# Substitutions in a minibinder against a WXG100 protein

The target is a WXG100 family type VII secretion target from Nocardiaceae.

Target sequence: MWIEVDRVRSAAPRFDRVSDNLVDVRRQLDLALDAEGASWGSDATGAAFAADYVPGAEGALAALRNLSDVLTGIAGGLRDTAAAFENTDTGFSRTLGGGR

Starting binder sequence: MSELDDLVDALASGDEDAVKEKFDDFIDSLKNVPPEIIIALLIFLIVFYKRVRKKGSKKTTKKMAKRLARVVDKVVEKNAQ

Modelled complex:
Amino acid sequence: MWIEVDRVRSAAPRFDRVSDNLVDVRRQLDLALDAEGASWGSDATGAAFAADYVPGAEGALAALRNLSDVLTGIAGGLRDTAAAFENTDTGFSRTLGGGR
Amino acid sequence: MSELDDLVDALASGDEDAVKEKFDDFIDSLKNVPPEIIIALLIFLIVFYKRVRKKGSKKTTKKMAKRLARVVDKVVEKNAQ
């Protein structure tokens, strides 16, 4: 890319930082959910509550992990894109004005 | 440090003055929380709600909301500056 390779490359760590923060928040949520524990009781009414609650909690935590993975993937894609544009930059300059 | 739990209680009571007061308290508690944490908590709640939606008891739904409020409040408190 002829214009903003440095901006593309420098944006990648920001996505990694947000991803790391999401991992930490997911861990905090997991701990807080565990601290609430089986306070619903072990009888039939409690088991019915857990049958809805536990998959919901697991799904929401998985969604946060998927988001953190997406953000890490974006960071990697930005780095790959910047590297690809650096390798192509000579071609673009040559095409547009002198052999980049 | 249970501002969201208090808000849930105020909503259930139907007391508009209590709702306004507890909503203001909750919003104030978020002022010191980093924005990415707020977004993560919103995503957590939205996804949780969507996956928990089930035909059934209103009592079970309220119990889940109160439990989630406590969980969210703990994380908000830990991440407030």

Every structure here is a computed model, and every binding outcome is a prediction from those models rather than a measurement.

## Lys63Ala

We begin with Lys63Ala, in the binder's fourth helix, and it ranks about level with the start. Lysine rests against target Phe49, and so does alanine, which suggests that this contact needs neither a long chain nor a charge. The starting sequence remains our working design, the one each variant is built from and compared with.

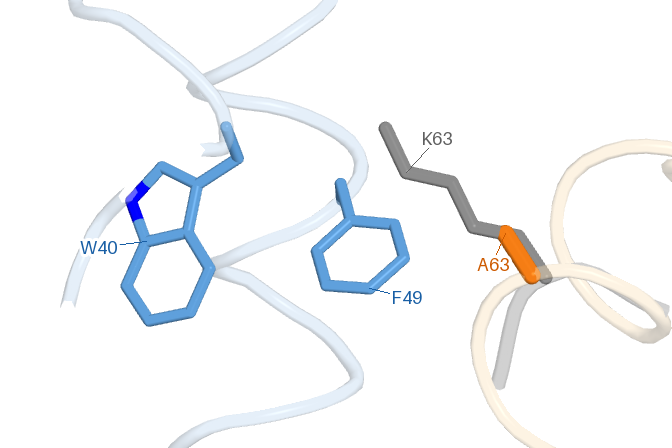
Lys63Ala beside target Trp40 and Phe49, with the old side chain in gray, the new one in orange and target residues in blue. Each close-up shows one of several predicted models, with close polar atoms joined by dashes; the text goes by what most predictions agree on, which may be fewer bonds.

## Arg67Tyr and Val75Tyr

With Arg67Tyr and Val75Tyr, both in the fourth helix, the binder ranks worse. Its Arg67 lies against target Glu36, Trp40, Phe49 and Tyr53, and hydrogen bonds to target Ser39 and the backbone of Glu36 and Gly37. Binder Val75 meets target Gln28 and Leu29. The variant cannot be placed reliably on the target, so crowding by the rigid rings is only a guess, and we keep neither.

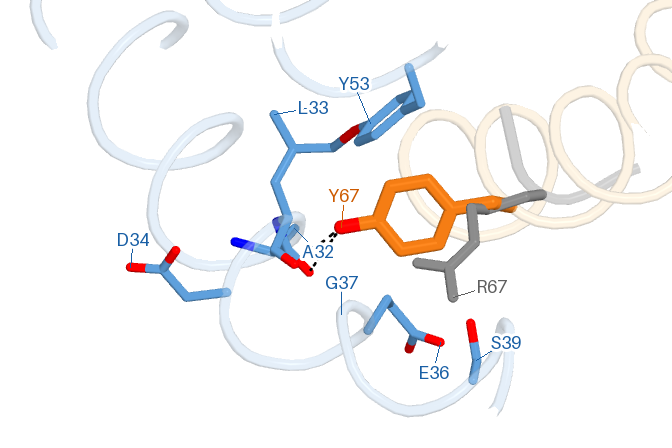
Arg67Tyr among target residues including Glu36, Gly37, Ser39 and Tyr53.

## Met1Ser and Leu68Ala

Met1Ser with Leu68Ala is predicted to bind more tightly. Binder position 1 has no lasting contact either way, and position 68, in the fourth helix, only grazes target Tyr53 before and after. The differences appear elsewhere: binder Lys55 gains target Asp52 and binder Val71 gains target Leu29, while binder Thr60 and Lys63 leave target Phe49. Perhaps the smaller alanine lets the helix settle differently, but we cannot separate the substitutions. Both enter the working design.

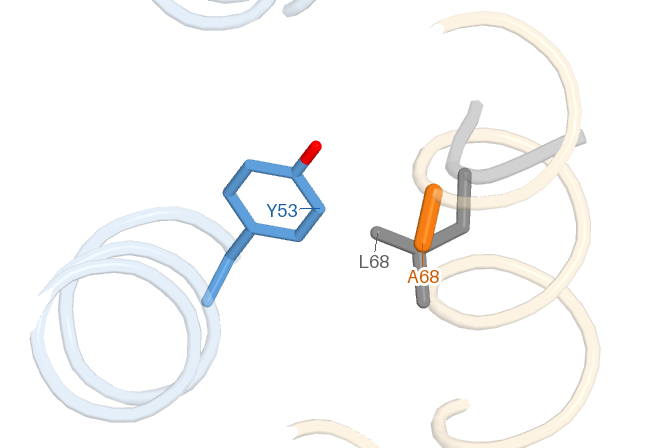
Leu68Ala next to target Tyr53.

## Gly56Thr

Now take Gly56Thr, in the loop leading into the fourth helix: it ranks better. Glycine has no consistent partner, whereas threonine brushes target Asp52. Meanwhile, binder Glu36, Arg51 and Lys55 lose packing against target Asn21, Gly56 and Asp52, respectively. These contacts hardly explain the gain, though threonine may steady a loop that glycine leaves flexible. We carry Thr56 forward.

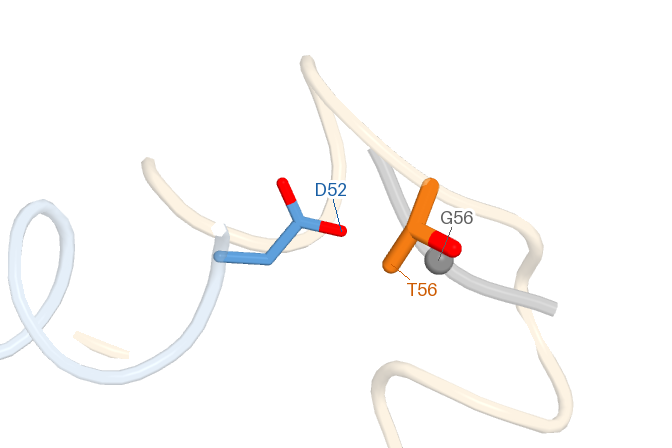
Gly56Thr near target Asp52.

## Met64Phe and Lys74His

For Met64Phe with Lys74His, the prediction is weaker binding. In the fourth helix, methionine fits against target Phe49, Asp52 and Tyr53, and the stiffer phenylalanine trades Phe49 for Trp40. Lysine forms a salt bridge with target Glu36, while the shorter, mostly neutral histidine merely skims target Ala32. Binder Arg67 also loses target Ser39 and Phe49, and binder Val71 loses target Glu36. Either substitution could be responsible, and both are dropped.

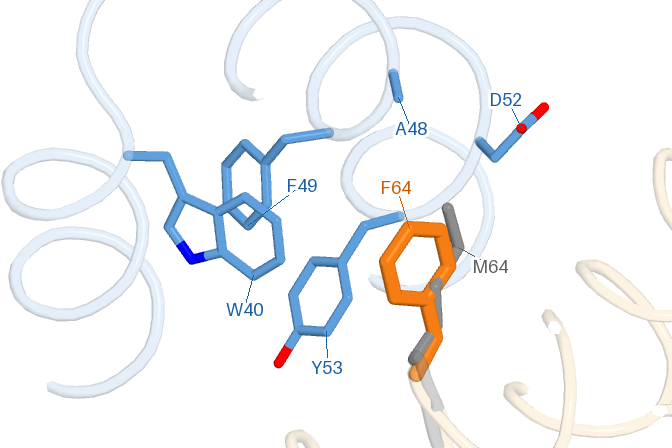
Met64Phe with target residues including Trp40, Phe49, Asp52 and Tyr53.

## Thr56Val

Thr56Val, on its own, ranks far worse. Threonine lightly touches target Asp52, and with valine there is no dependable model of the complex. Notice that the two have nearly the same shape, with a methyl replacing a hydroxyl. Since glycine is also workable here, the likely lesson is that this loop dislikes a wholly hydrophobic side chain. Threonine stays.

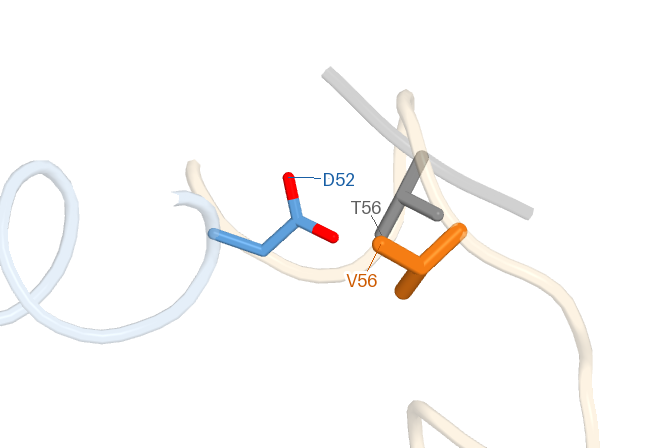
Thr56Val alongside target Asp52.

## Phe44Ile and Val75Phe

The variant carrying Phe44Ile and Val75Phe is predicted to bind far more weakly. Phe44, in the binder's third helix, spans a hydrophobic patch of target Leu29, Leu33, Ala60, Leu61 and Leu64, and binder Val75 sits on target Gln28 and Leu29. The new arrangement is uncertain. Isoleucine may underfill the first site, or phenylalanine may overfill the second, and we take neither.

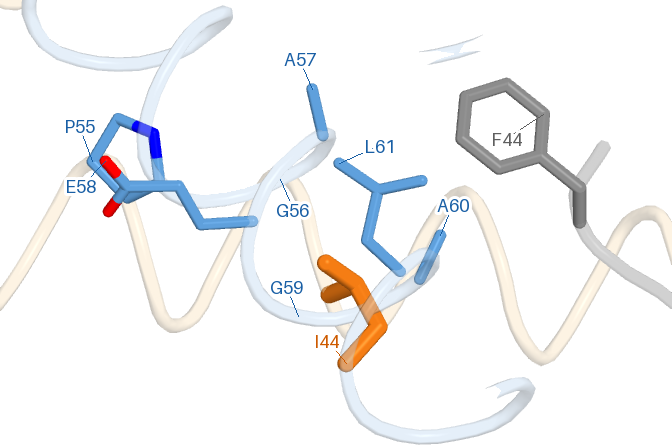
Phe44Ile, with the variant laid onto the earlier design's pose, near target Ala57, Ala60 and Leu61.

## Ala68Val and Lys78Glu

Combine Ala68Val with Lys78Glu in the fourth helix, and the design ranks far worse. Alanine by now sits snugly against target Tyr53, yet the larger valine makes only glancing contact. Glutamate keeps lysine's contact with target Gln28, and binder Val71 loses target Glu36. Valine's branching suits helices less well, and the charge reversal could also cost something, but the contacts do not settle it. The working design is unchanged.

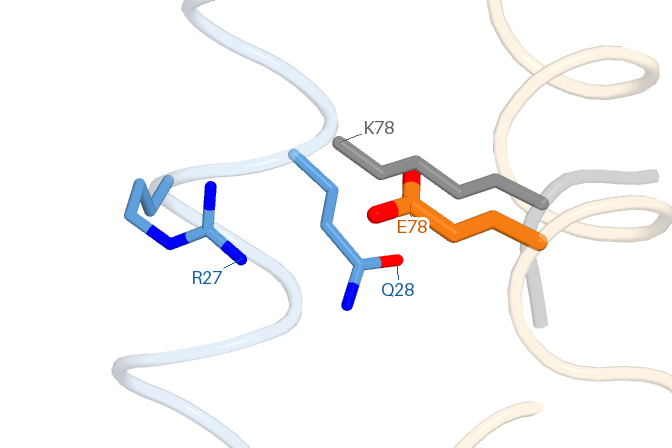
Lys78Glu beside target Arg27 and Gln28.

## Glu36Asn and Ile37Ser

Glu36Asn and Ile37Ser, early in the binder's third helix, give much weaker predicted binding. Binder Glu36 hydrogen bonds to target Asn21, and binder Ile37 covers target Val25. The variant has no trustworthy placement. A small polar serine would probably cover that valine poorly, and asparagine has less reach than glutamate, so either may matter. We retain the originals.

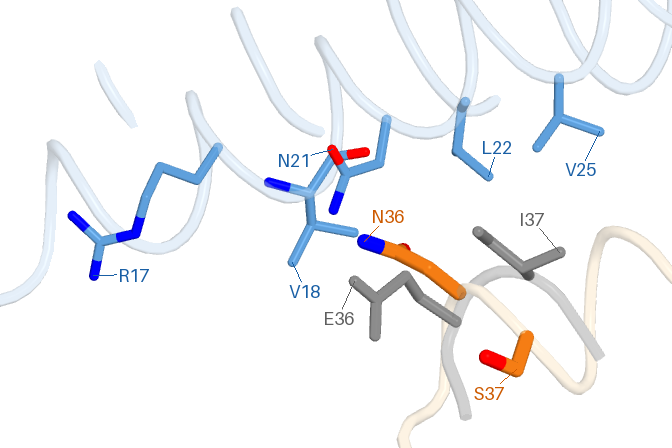
Glu36Asn and Ile37Ser, with the variant laid onto the earlier design's pose, near target Val18, Asn21 and Val25.

## Arg51Lys

The single substitution Arg51Lys ranks far worse. From the third helix, arginine leans on target Gly59. Lysine meets target Gly56 instead, and binder Lys55 regains target Asp52. Both side chains are positive, so charge alone is not enough. Arginine's reach and flat end group may suit a helix surface left open by glycines, though this modest shift does not explain so large a drop. Arg51 remains.

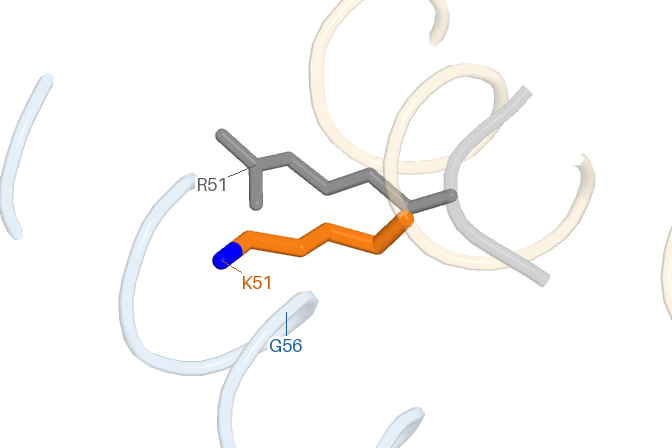
Arg51Lys at target Gly56, with the old binder laid onto the new pose.

## Phe44Glu and Val71Phe

With Phe44Glu and Val71Phe, the binder is expected to bind far more weakly. Its Phe44 occupies the leucine-rich patch, and its Val71, in the fourth helix, contacts target Ala32, Leu33 and Glu36. No convincing complex emerges for the variant. Burying a carboxylate among leucines is generally costly, although the added bulk at position 71 may contribute. We set both aside.

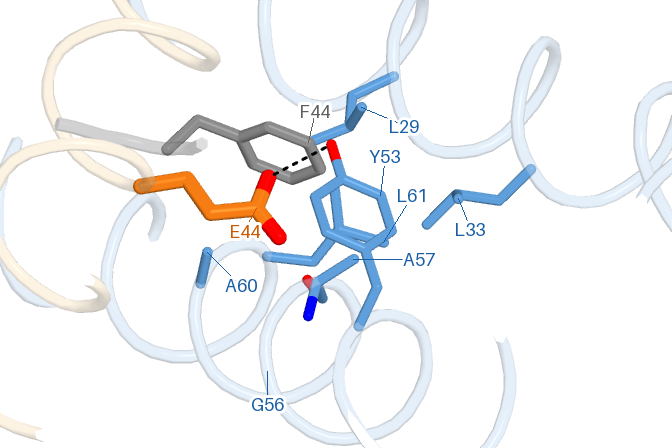
Phe44Glu among target residues including Leu29, Leu33, Ala60 and Leu61.

## Ile37Val and Ala68Lys

Next come Ile37Val and Ala68Lys, which together rank far worse. In the working design, Ile37 meets target Val25 and Ala68 meets target Tyr53, but the variant's contacts are too uncertain to read. Valine removes a little hydrophobic surface, and lysine puts a long, charged chain where space may be limited. Neither is carried forward.

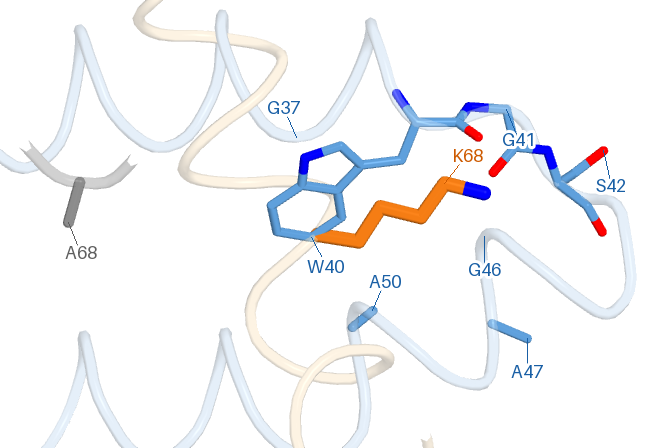
Ala68Lys, with the variant laid onto the earlier design's pose, near target Trp40, Ala47 and Ala50.

## Phe44Tyr and Asn79Gly

Predicted binding is far weaker for Phe44Tyr with Asn79Gly. The model leaves the binder's position unresolved, so we reason from the old contacts. Tyrosine would bring a hydroxyl into the target's leucine-rich patch. Glycine removes the side chain of binder Asn79, a hydrogen-bond partner of target Gln28, and may fray the end of the fourth helix. We keep the working design.

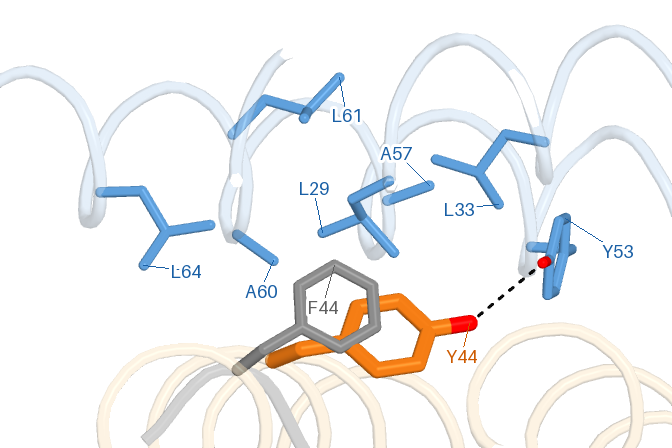
Phe44Tyr with target residues including Leu29, Leu33, Tyr53 and Leu64.

## Arg51Ile and Arg67Met

Arg51Ile paired with Arg67Met ranks far worse. Binder position 51 gives up target Gly59 for a faint touch on target Asp52. Binder Arg67 currently lies against target Glu36, Trp40 and Phe49, with a salt bridge to that glutamate and a hydrogen bond to target Ser39. Methionine contacts target Glu36, Trp40 and Tyr53 without those polar links. Both positions lose something, so we cannot assign the blame, and the pair is dropped.

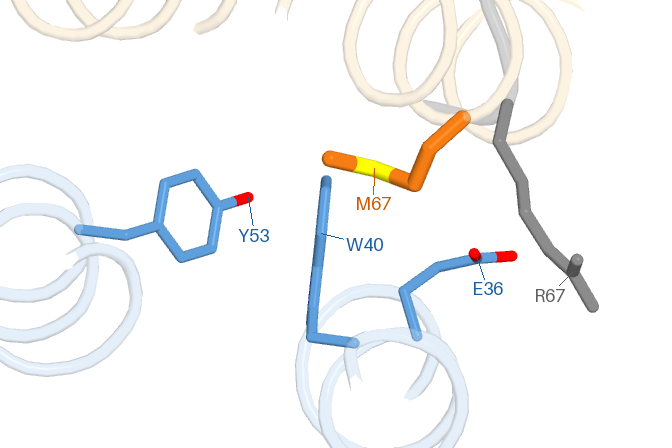
Arg67Met at target Glu36, Trp40 and Tyr53, with the old binder laid onto the new pose.

## Glu16Leu and Lys78Glu

The combination of Glu16Leu and Lys78Glu is predicted to bind more weakly. Position 16, in the binder's second helix, makes no regular target contact with either side chain. At position 78, packing against target Gln28 fades to a light touch, and binder Lys74 loses its salt bridge to target Glu36. Both variants containing Lys78Glu fall behind, hinting that a negative charge is unwelcome here, though neither isolates it. We adopt neither substitution.

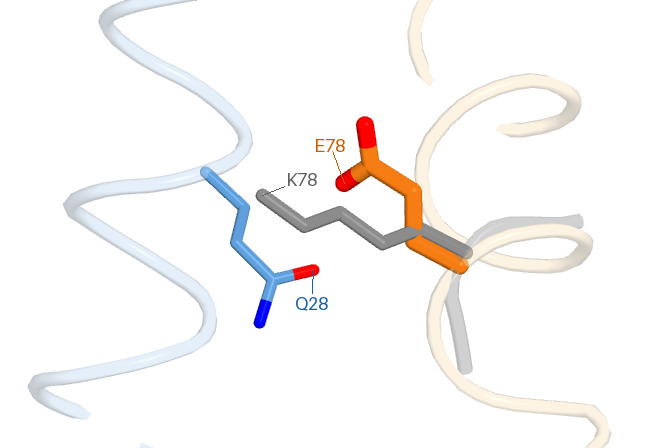
Lys78Glu next to target Gln28.

## Phe23Met and Arg67Leu

Phe23Met together with Arg67Leu ranks better. Position 23, in the binder's second helix, has no persistent target contact before or after. Leucine at 67 keeps target Glu36, Trp40 and Phe49 and adds Tyr53. It gives up arginine's salt bridge to target Glu36 and hydrogen bond to target Ser39, and binder Arg70 loses its own bridge to the same glutamate.

Hydrophobic packing against the aromatic rings may be worth more than those polar links, which compete with water. Methionine could also help from within the binder, so the credit belongs to the pair. Both join the working design.

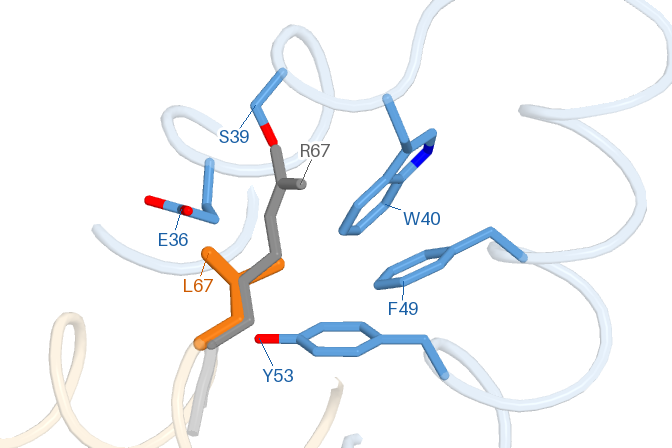
Arg67Leu among target Glu36, Ser39, Trp40, Phe49 and Tyr53.

## Glu36Arg and Phe44Arg

Put Glu36Arg and Phe44Arg into the third helix, and predicted binding becomes far weaker. Binder Glu36 rests on target Val18 and hydrogen bonds to target Asn21, while binder Phe44 fills the hydrophobic patch. We get no reliable picture of the new contacts. A charge among the target's leucines is a plausible problem, as is the charge reversal at binder position 36. Both are discarded.

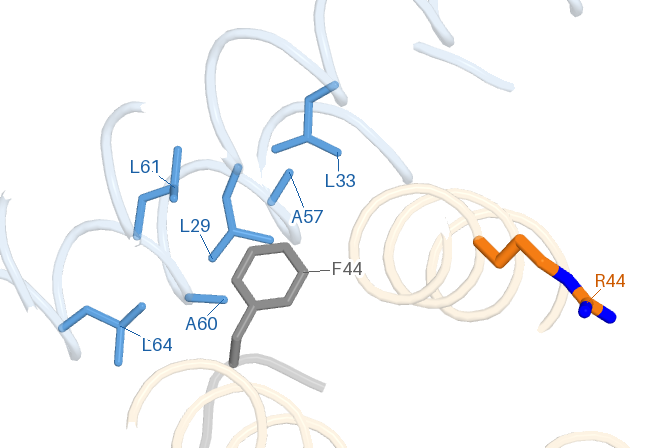
Phe44Arg, with the variant laid onto the earlier design's pose, near target Leu29, Leu33, Leu61 and Leu64.

## Phe44Ile and Leu67Met

Phe44Ile with Leu67Met ranks far worse. The original side chains serve the target's leucine-rich patch and its aromatic cluster, respectively, and the variant finds no well-defined fit. Both replacements are hydrophobic, which suggests that shape matters too at one or both sites. The working design stands.

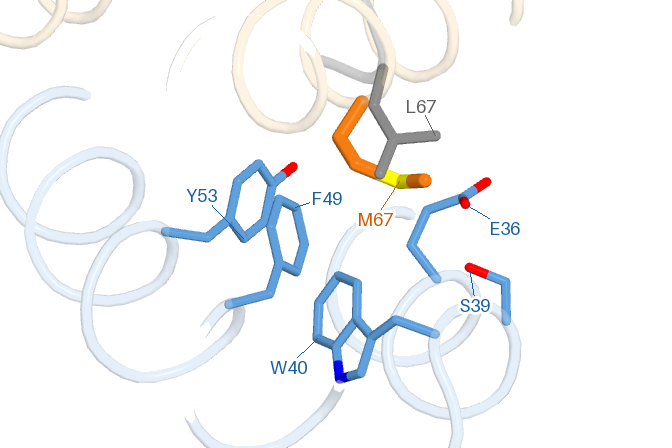
Leu67Met among target Glu36, Ser39, Trp40, Phe49 and Tyr53.

## What this target wants from a binder

The best design overall carries Met1Ser, Phe23Met, Gly56Thr, Arg67Leu and Leu68Ala. It ranks far better than the start, and its interface is modeled with confidence.

Final binder sequence: SSELDDLVDALASGDEDAVKEKMDDFIDSLKNVPPEIIIALLIFLIVFYKRVRKKTSKKTTKKMAKLAARVVDKVVEKNAQ

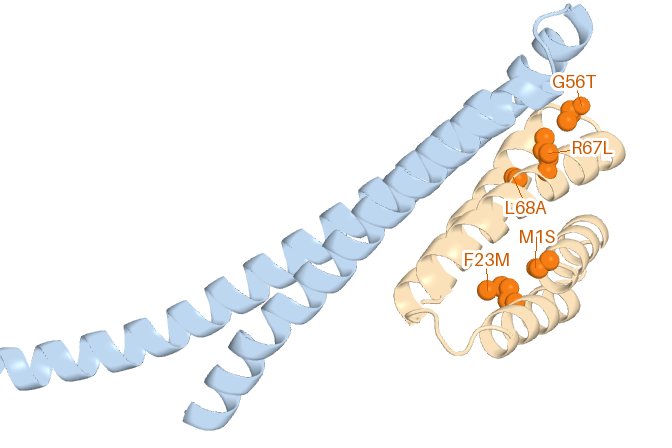
The whole final complex, with the target in pale blue, the binder in pale orange and side chains that differ from the start as orange spheres.

The predictions favor a largely hydrophobic face built from two binder helices. In the third helix, Phe44 covers target Leu29, Leu33, Ala60, Leu61 and Leu64, supported by binder Ile37, Leu41, Ile43, Val47 and Phe48. In the fourth, Met64, Leu67 and a small Ala68 meet the target's aromatic cluster of Trp40, Phe49 and Tyr53, while the binder's compact Val71 and Val75 extend the face.

Around that face, the favored design keeps polar links from binder Glu36 to target Asn21, binder Lys74 to target Glu36, and binder Asn79 to target Gln28. Single substitutions give the clearest preferences in the binder: arginine over lysine at 51, threonine over glycine or valine at 56, and little difference between lysine and alanine at 63.

The remaining cautions come from paired substitutions and are less certain. Every variant that replaces binder Phe44 ranks far worse, and the predictions also lean against aromatic rings at binder positions 64, 67, 71 and 75, larger side chains at 68, and glutamate at 78.